# Fitting a nanobody to a KTSC domain-containing protein

A tryptophan on a helix, beside strands rich in histidine and other aromatic residues, is the landmark of this site. The target is a KTSC domain-containing protein from Alphaproteobacteria, and the binder is a nanobody.

Target sequence: MKRDYEITRSNWNGIEIEIRWNRNYLVYDDQTHMAHLEVLSVKPDRAPLPITETGYKSHFTHVSTVEGYDSPEAFVEAWLDHASYAPAWREAQSAKAQLSLF

Starting nanobody: DVQLVESGGGLVQPGGSLRLSCAASGFTLSTYDMSWFRQAPGKEREFIGAIIKDIDIAYYAVSEKGRFTISRDNSKNTLYLQMNSLRPEDTAVYYCAAIVEFVDGGKPGAKFYWGQGTLVTVSS

This is the structural model for those sequences.
């Protein structure tokens, strides 16, 4: 991997996820600082998440958005928790009734 | 055709409050990460805070926490910055920005799309 991605793992609601974080994706000038965050479900492989039906999410944001948290993992867990209240996610979970996917 | 237009700037006394607006046209504001920056005379452009697309949660630079509030009104396609307890050092041109994502040759990428700015002057 040529880019400076930090790769970590976390478990969210029984789903193991891989988090890839590049805080220096694009530094346009001294104060414009874009980061790249990738979230991938790995166990179950490509399991849906509240932020992605395909199990992969690419997210670009200002670095301070994520670094306001203790870690990229803490940010992602908070993001998933909040997104899990969306009606579409709650309906999809109820309709599937397949707990083995988590 | 795509525009971000900031408004609401002006002269305000120390301790005052001001609400800035950023009206989006040509795109749906809620589908993009939106942010506020400012640039004081002779200084570099400084991040204030952002709202994440999809979940509408606002995050702030540590130095601005507690005085500034970012919000979004999707029915008006407008982003807001509420500034309270203003100080002379808050004098700056304030910009809103969108992070626009794209795919180039199969690779995801992104860039900032900037508004034109609105001047806030905090002075007695």
């Amino acid at each position: 991997m040529k880019r400076d991605y930090e790769i970590t793992r976390s478990n969210w609601n029984g789903i193991e996820i891989e988090i890839r974080w590049n805080r220096n994706y694009l530094v346009y000038d001294d104060q414009t600082h874009m980061a790249h965050l990738e979230v991938l479900s790995v166990k179950p492989d490509r399991a849906p998440l509240p932020i992605t039906e395909t199990g992969y999410k690419s997210h670009f944001t200002h670095v301070s958005t994520v670094e306001g948290y203790d870690s990229p993992e803490a940010f992602v867990e908070a993001w998933l928790d909040h997104a899990s209240y969306a009606p579409a996610w709650r309906e999809a979970q109820s309709a599937k009734a397949q707990l083995s996917l988590f | 055709d795509v525009q971000l237009v900031e408004s609401g700037g002006g002269l305000v006394q120390p301790g005052g409050s001001l609400r800035l607006s950023c009206a989006a046209s040509g795109f749906t504001l809620s589908t993009y990460d939106m942010s506020w920056f400012r640039q004081a005379p002779g200084k570099e452009r400084e991040f204030i805070g952002a709202i994440i697309k999809d979940i509408d949660i606002a995050y702030y630079a540590v130095s601005e926490k507690g005085r500034f509030t970012i919000s979004r009104d999707n029915s008006k396609n407008t982003l807001y910055l509420q500034m309270n307890s203003l100080r002379p050092e808050d004098t700056a041109v304030y910009y809103c920005a969108a992070i626009v994502e794209f795919v180039d040759g199969g690779k995801p990428g992104a860039k900032f799309y900037w508004g034109q700015g609105t001047l806030v002057t905090v002075s007695s």

Numbering is sequential along each chain rather than by an antibody scheme. Every structure and every effect on binding here comes from computation, not experiment.

## Step 1: K111->L

K111->L, in the binder's CDR3, scores below the starting design. Leucine removes a positive charge, but neither version is placed reliably on the target, so contacts cannot explain the result.

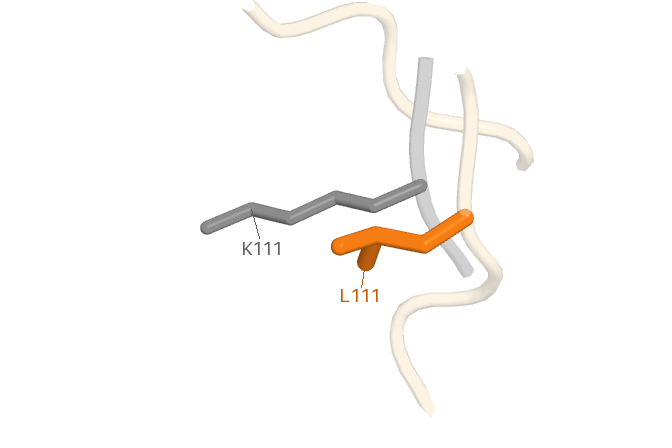
K111->L, with the old side chain gray and the new one orange; target residues, blue in close-ups, are too distant to appear. Dashes in these pictures mark polar contacts in a single prediction; some don't hold up in repeat predictions, and the text doesn't count them.

## Step 2: D54->Y, I55->N, I57->Y

Changing CDR2 with D54->Y, I55->N and I57->Y gives a predicted loss. An acid and two aliphatic side chains become two rings and an amide, still without a dependable binding mode. The starting design stays.

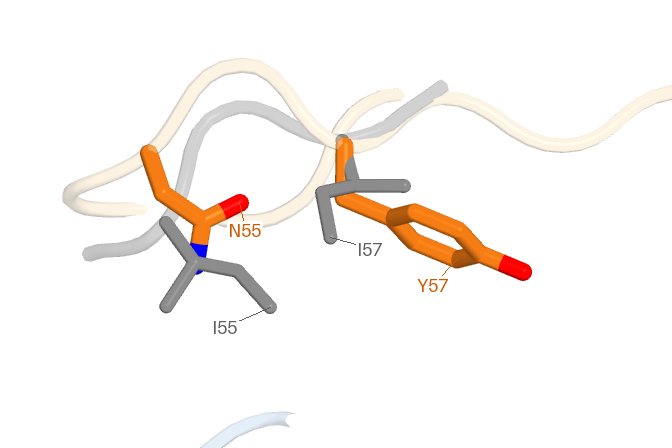
I57->Y and I55->N, with no target residue near enough to draw.

## Step 3: E101->Y

E101->Y in CDR3 is expected to hurt and is dropped. The nanobody's placement is uncertain with either the acid or the ring, leaving no structural explanation.

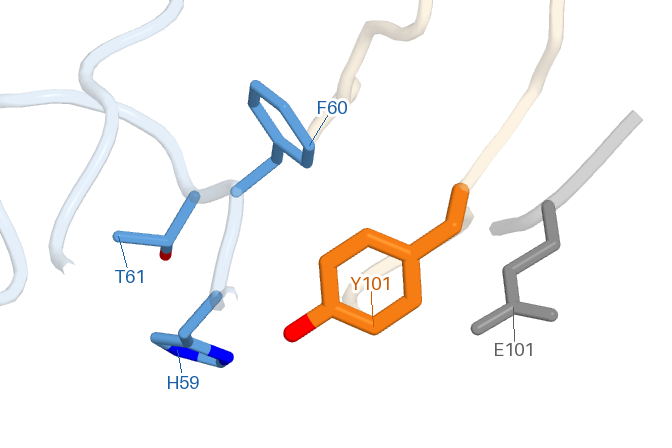
E101->Y with target H59, F60 and T61.

## Step 4: G109->M

G109->M in CDR3 comes out far ahead in the prediction and becomes the best design so far. The previously unsettled nanobody now takes a definite pose, with M109 against target L26 on a strand. Methionine probably supplies a hydrophobic contact that glycine cannot, and may also restrain the loop.

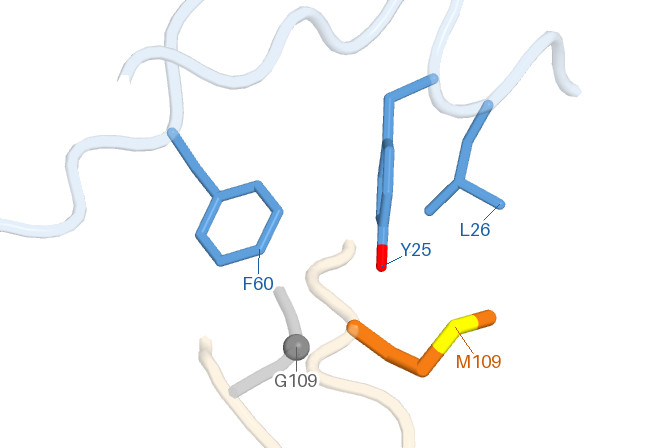
G109->M with target Y25, L26 and F60.

## Step 5: I55->T, I99->L, F102->Y

Combining I55->T in CDR2 with I99->L and F102->Y in CDR3 brings a large predicted loss. Beforehand, binder I55 rests on target H82 and A83, binder I99 lies against target M34 and F60, and binder F102 has no consistent partner. Afterwards the pose is uncertain. Disturbing either isoleucine's packing could account for that, and the set is discarded.

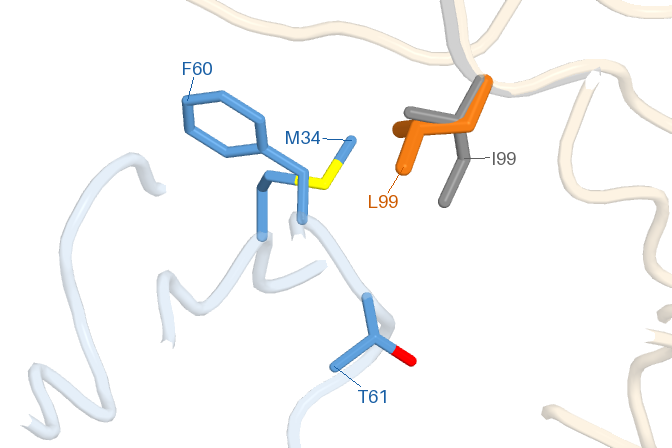
I99->L laid onto the earlier pose, with target M34, F60 and T61.

## Step 6: K107->R

K107->R in CDR3 leaves the prediction essentially level. Lysine lies against target Y25, near the similarly charged target R3, whereas arginine hydrogen-bonds to that tyrosine. Binder I52 also gains target F75, but binder K53 approaches the positive target K57. These effects may cancel, and lysine stays.

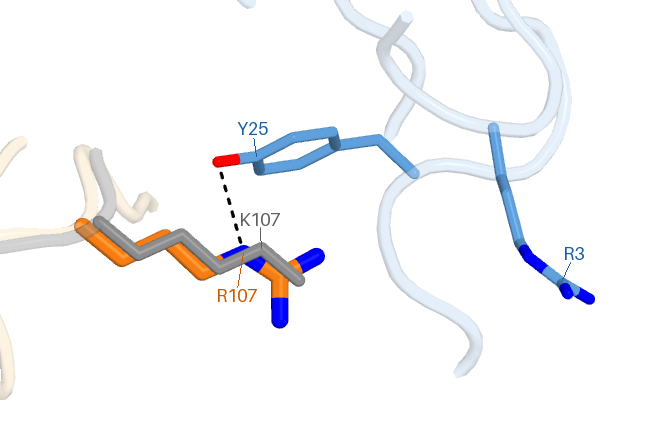
K107->R with target R3 and Y25.

## Step 7: P108->H

P108->H in CDR3 scores below the best design so far. Histidine keeps the backbone hydrogen bond to target Y25 and adds packing on target F60, but binder F47 loses target S64 and binder I52 loses target H59. Proline's rigidity may matter more than the added contact.

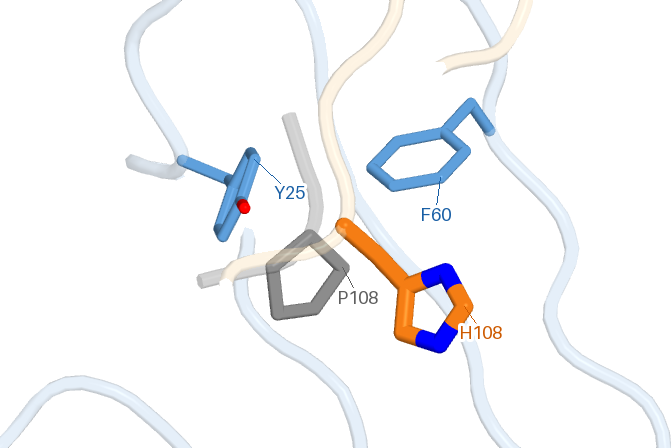
P108->H with target Y25 and F60.

## Step 8: I55->T

On its own, I55->T is expected to hurt badly. Isoleucine covers H82 and A83 on the target helix, while the smaller, more polar threonine leaves no reliable pose. Nonpolar bulk seems important here, and this substitution could by itself explain step 5.

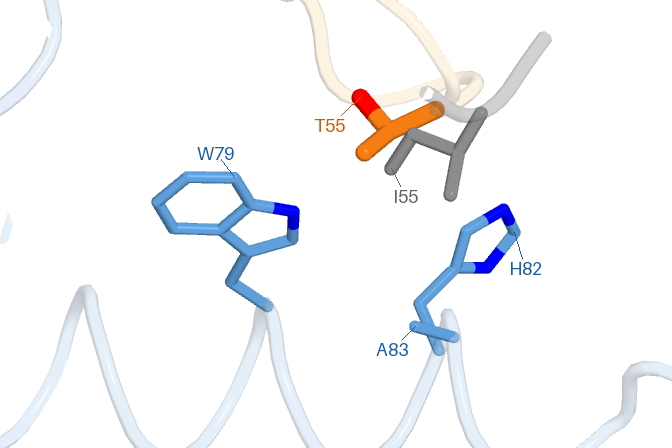
I55->T with target W79, H82 and A83.

## Step 9: K107->Y, K111->M, F112->M

The CDR3 set K107->Y, K111->M and F112->M comes out far behind in the prediction. Originally, binder K107 and K111 lean on target Y25 and Y28 respectively, and binder F112 nestles among target Y28, T32, M34 and H62. The variant has no settled placement. Losing the well-surrounded phenylalanine ring is a plausible cause, though it is not tested alone.

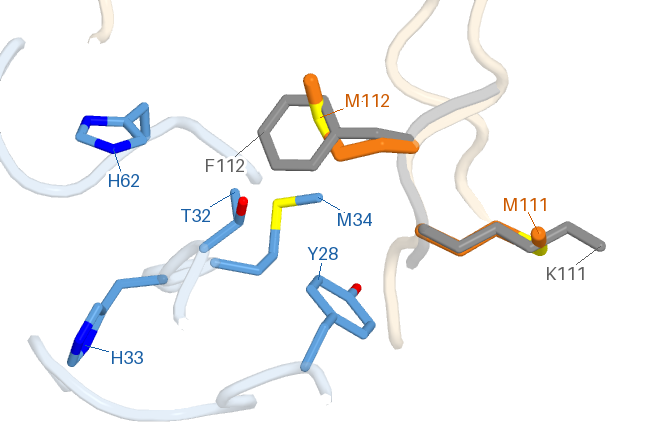
F112->M and K111->M laid onto the earlier pose, with target Y28, T32, H33, M34 and H62.

## Step 10: I57->F

I57->F in CDR2 is a predicted gain and is carried forward with M109. Isoleucine reaches only target H82, while phenylalanine spreads across target F75, A78, W79 and H82. A broad ring appears to suit this aromatic helix face. Binder Y59 also gains hydrogen bonds to target H59 and T61, although binder I52, I55 and F112 lose target H59, A83 and H62 respectively.

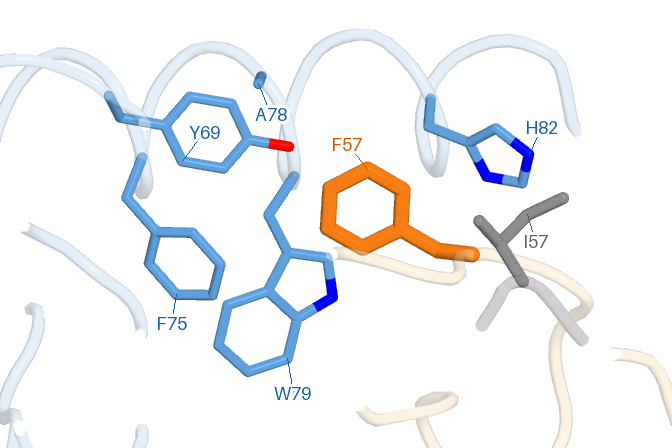
I57->F with target Y69, F75, A78, W79 and H82.

## Step 11: A110->D

A110->D in CDR3 scores far below the best design so far. Alanine makes a backbone hydrogen bond to target Y28 and tucks against target M34 and F60. With aspartate the pose becomes unreliable, probably because burying a charge against those nonpolar side chains is costly.

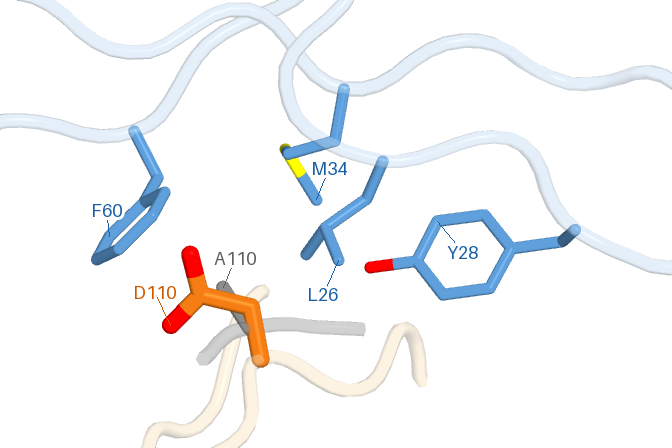
A110->D laid onto the earlier pose, with target L26, Y28, M34 and F60.

## Step 12: D33->E, F57->M, E101->D

Together, D33->E, F57->M and E101->D, one in each CDR, are expected to hurt considerably. Binder D33 only grazes target H59 and F60, whereas glutamate hydrogen-bonds to target H59 and T61. However, binder M57 meets target Y69 and A78 without phenylalanine's contacts to target F75, W79 and H82, and the shortened binder D101 nearly lets go of target F60.

Binder Y59 loses its hydrogen bonds too. These losses seem to outweigh the new bonds, including a salt bridge from binder R45 to target D30, and nothing is kept.

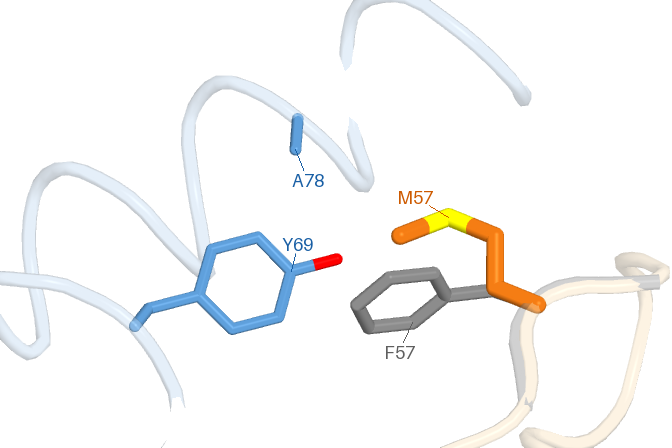
F57->M with target Y69 and A78.

## Step 13: F57->P

F57->P produces a large predicted loss. Of phenylalanine's partners on the target helix, proline retains only H82. The pose shifts, and binder Y59 loses its hydrogen bonds to target H59 and T61. Proline probably lacks the reach and may distort CDR2, so phenylalanine stays.

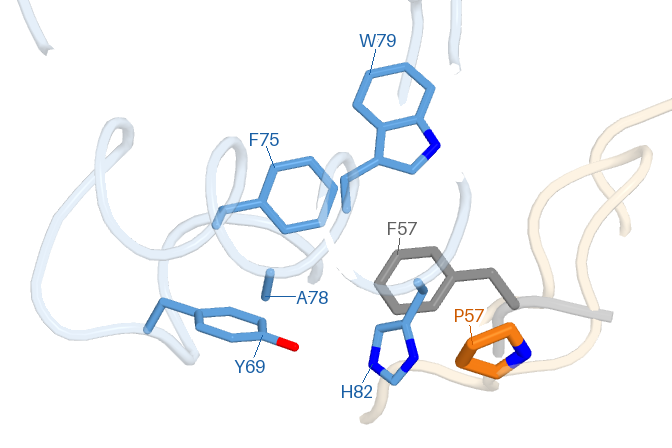
F57->P with target Y69, F75, A78, W79 and H82.

## Step 14: D56->G, F102->Y, K107->R

D56->G in CDR2, with F102->Y and K107->R in CDR3, scores above the best design so far, and all three are kept. Locally, little changes: binder position 56 still skims target H82, 102 still has no lasting partner, and 107 still rests on target Y25.

Elsewhere, the binder's framework residue F37 gains target T32, its R45 forms a salt bridge with target D30, and its I52 regains target H59, while its F47 loses target S64. The nanobody may be seated a little differently, but no single substitution can take the credit.

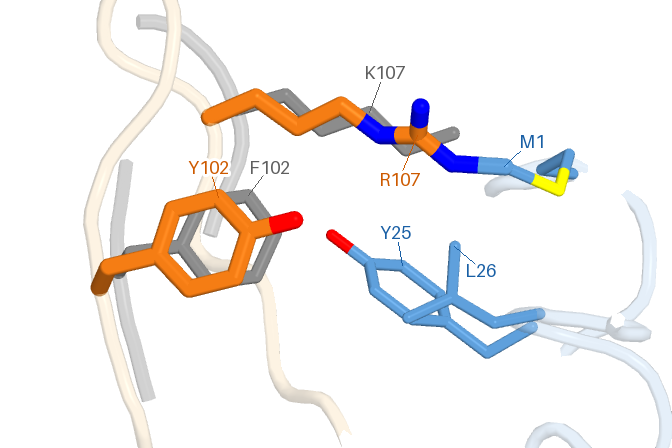
K107->R and F102->Y with target M1, Y25 and L26.

## Step 15: I52->P, G56->P, Y59->P

With I52->P, G56->P and Y59->P in CDR2, the design falls far behind in the prediction. Binder position 52 exchanges packing on target H59 and W79 for a glancing touch on target T65. Binder position 59 gives up its hydrogen bond to target T61 and its packing on target T65, Y69 and F75. Binder P56 does settle against target H82, but the pose moves and the salt bridge to target D30 breaks. Lost side chains and a constrained backbone probably both contribute.

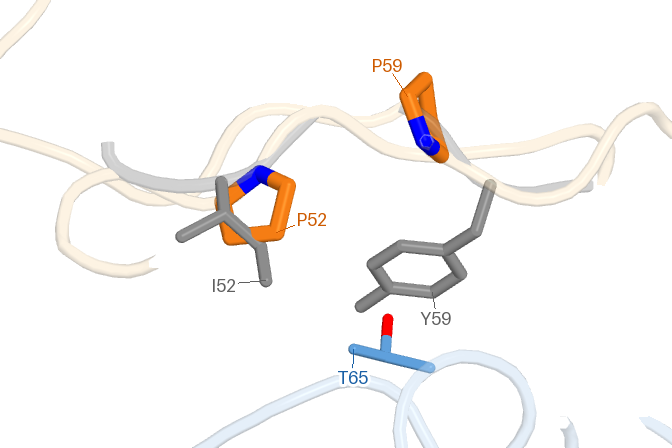
Y59->P and I52->P with target T65.

## Step 16: D33->E, I52->V, Y59->F

D33->E, I52->V and Y59->F amount to a large predicted loss. Binder E33 again hydrogen-bonds to target H59 and T61, but the shorter binder V52 scarcely reaches target H59 and W79. Binder F59 keeps tyrosine's packing yet lacks the hydroxyl to bond with target T61. Binder I55 and F57 also lose target H82 and F75 respectively, suggesting a looser fit along the helix. The set is dropped.

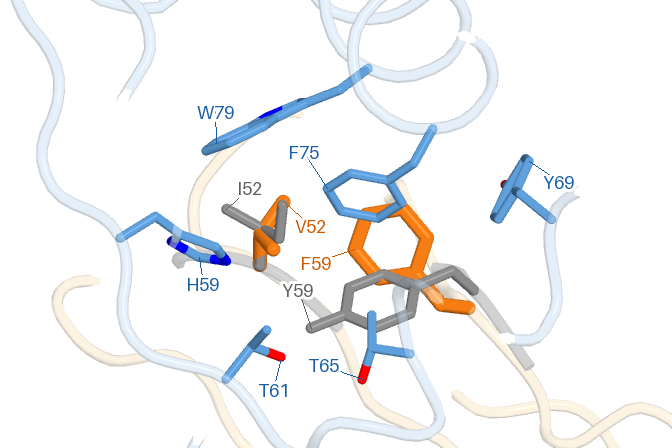
Y59->F and I52->V with target H59, T61, T65, Y69, F75 and W79.

## Step 17: D33->A

D33->A in CDR1 is expected to hurt substantially. Aspartate only brushes target H59 and F60, and alanine makes no persistent contact, so the contacts do not explain so large an effect. The aspartate, which stays, may help organize the neighbouring loops.

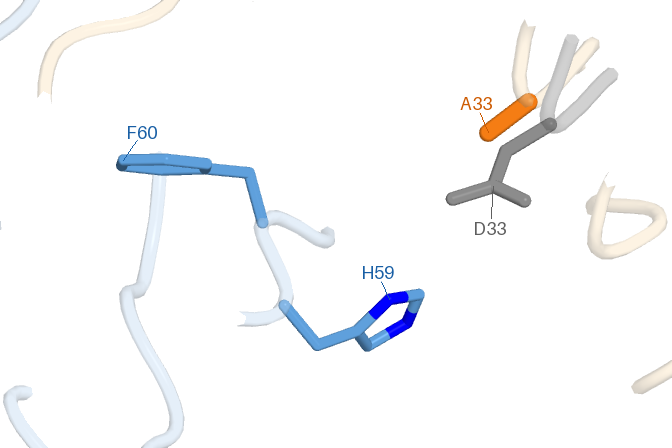
D33->A with target H59 and F60.

## Step 18: Y59->M, P108->L, A110->Y

Y59->M, P108->L and A110->Y together score far below the best design so far. Binder M59 keeps target T65 and F75 but loses target Y69 and the bond to target T61. Binder L108 abandons proline's contacts with target Y25 and F60, while binder Y110 has the same partners as alanine despite its bulk. The salt bridge to target D30 also disappears, so the cost may be spread across the interface.

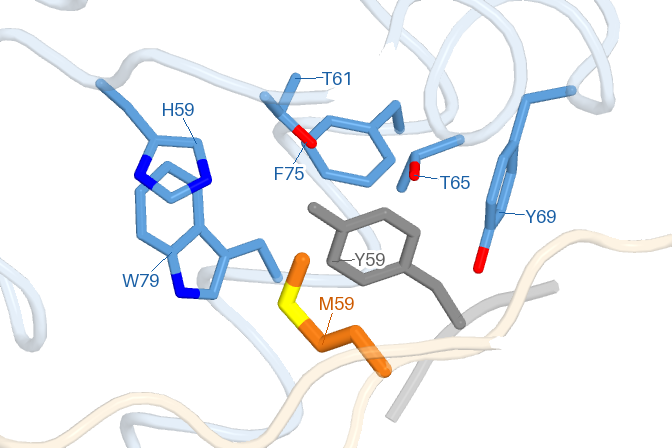
Y59->M with target H59, T61, T65, Y69, F75 and W79.

## Step 19: E101->Y

E101->Y, now made in a design with a defined pose, comes out far behind in the prediction. Tyrosine keeps glutamate's packing on target F60 and adds a hydrogen bond to target H59, but binder I99 loses target M34 and F60. The ring may crowd its CDR3 neighbour off that hydrophobic patch.

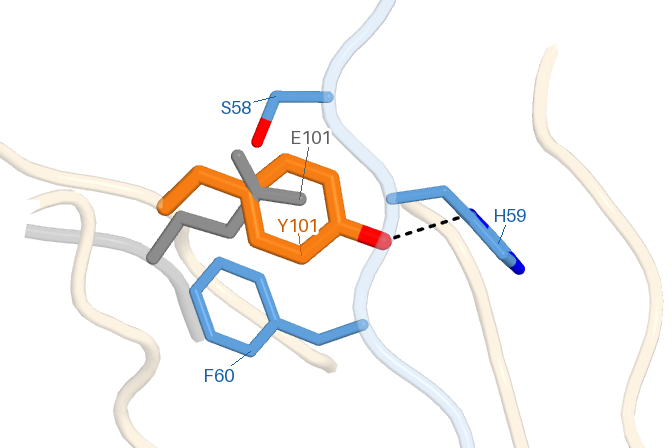
E101->Y with target S58, H59 and F60.

## What this target wants from a binder

The best design overall comes from step 14. It carries D56->G, I57->F, F102->Y, K107->R and G109->M, a large predicted gain over the start, and its interface is modelled with confidence.

Final nanobody: DVQLVESGGGLVQPGGSLRLSCAASGFTLSTYDMSWFRQAPGKEREFIGAIIKDIGFAYYAVSEKGRFTISRDNSKNTLYLQMNSLRPEDTAVYYCAAIVEYVDGGRPMAKFYWGQGTLVTVSS

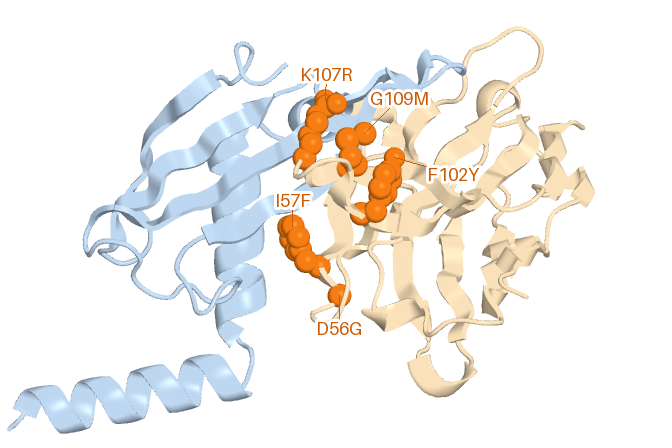
The whole final complex, with the target pale blue, the binder pale orange and side chains that differ from the start as orange spheres.

Along the target's strands, the predictions favor a largely nonpolar CDR3 surface. Binder M109 on target L26 has the clearest support. Binder I99 and A110 cover target M34 and F60, the ring of binder F112 lies by target Y28, and binder P108 and A110 make backbone hydrogen bonds to target Y25 and Y28.

Around target W79, they favor hydrophobic and aromatic side chains in the binder's CDR2: isoleucine at 55, phenylalanine at 57 and, judging from combined substitutions, isoleucine at 52 and a tyrosine at 59 that can bond to target T61. They also favor retaining binder D33 and E101, while binder R45 adds a modelled salt bridge to target D30.

The predictions argue against a charge at binder position 110, a small polar residue at 55, prolines in CDR2 and replacing the proline at 108. They also disfavor variants that gain hydrogen bonds while giving up established packing.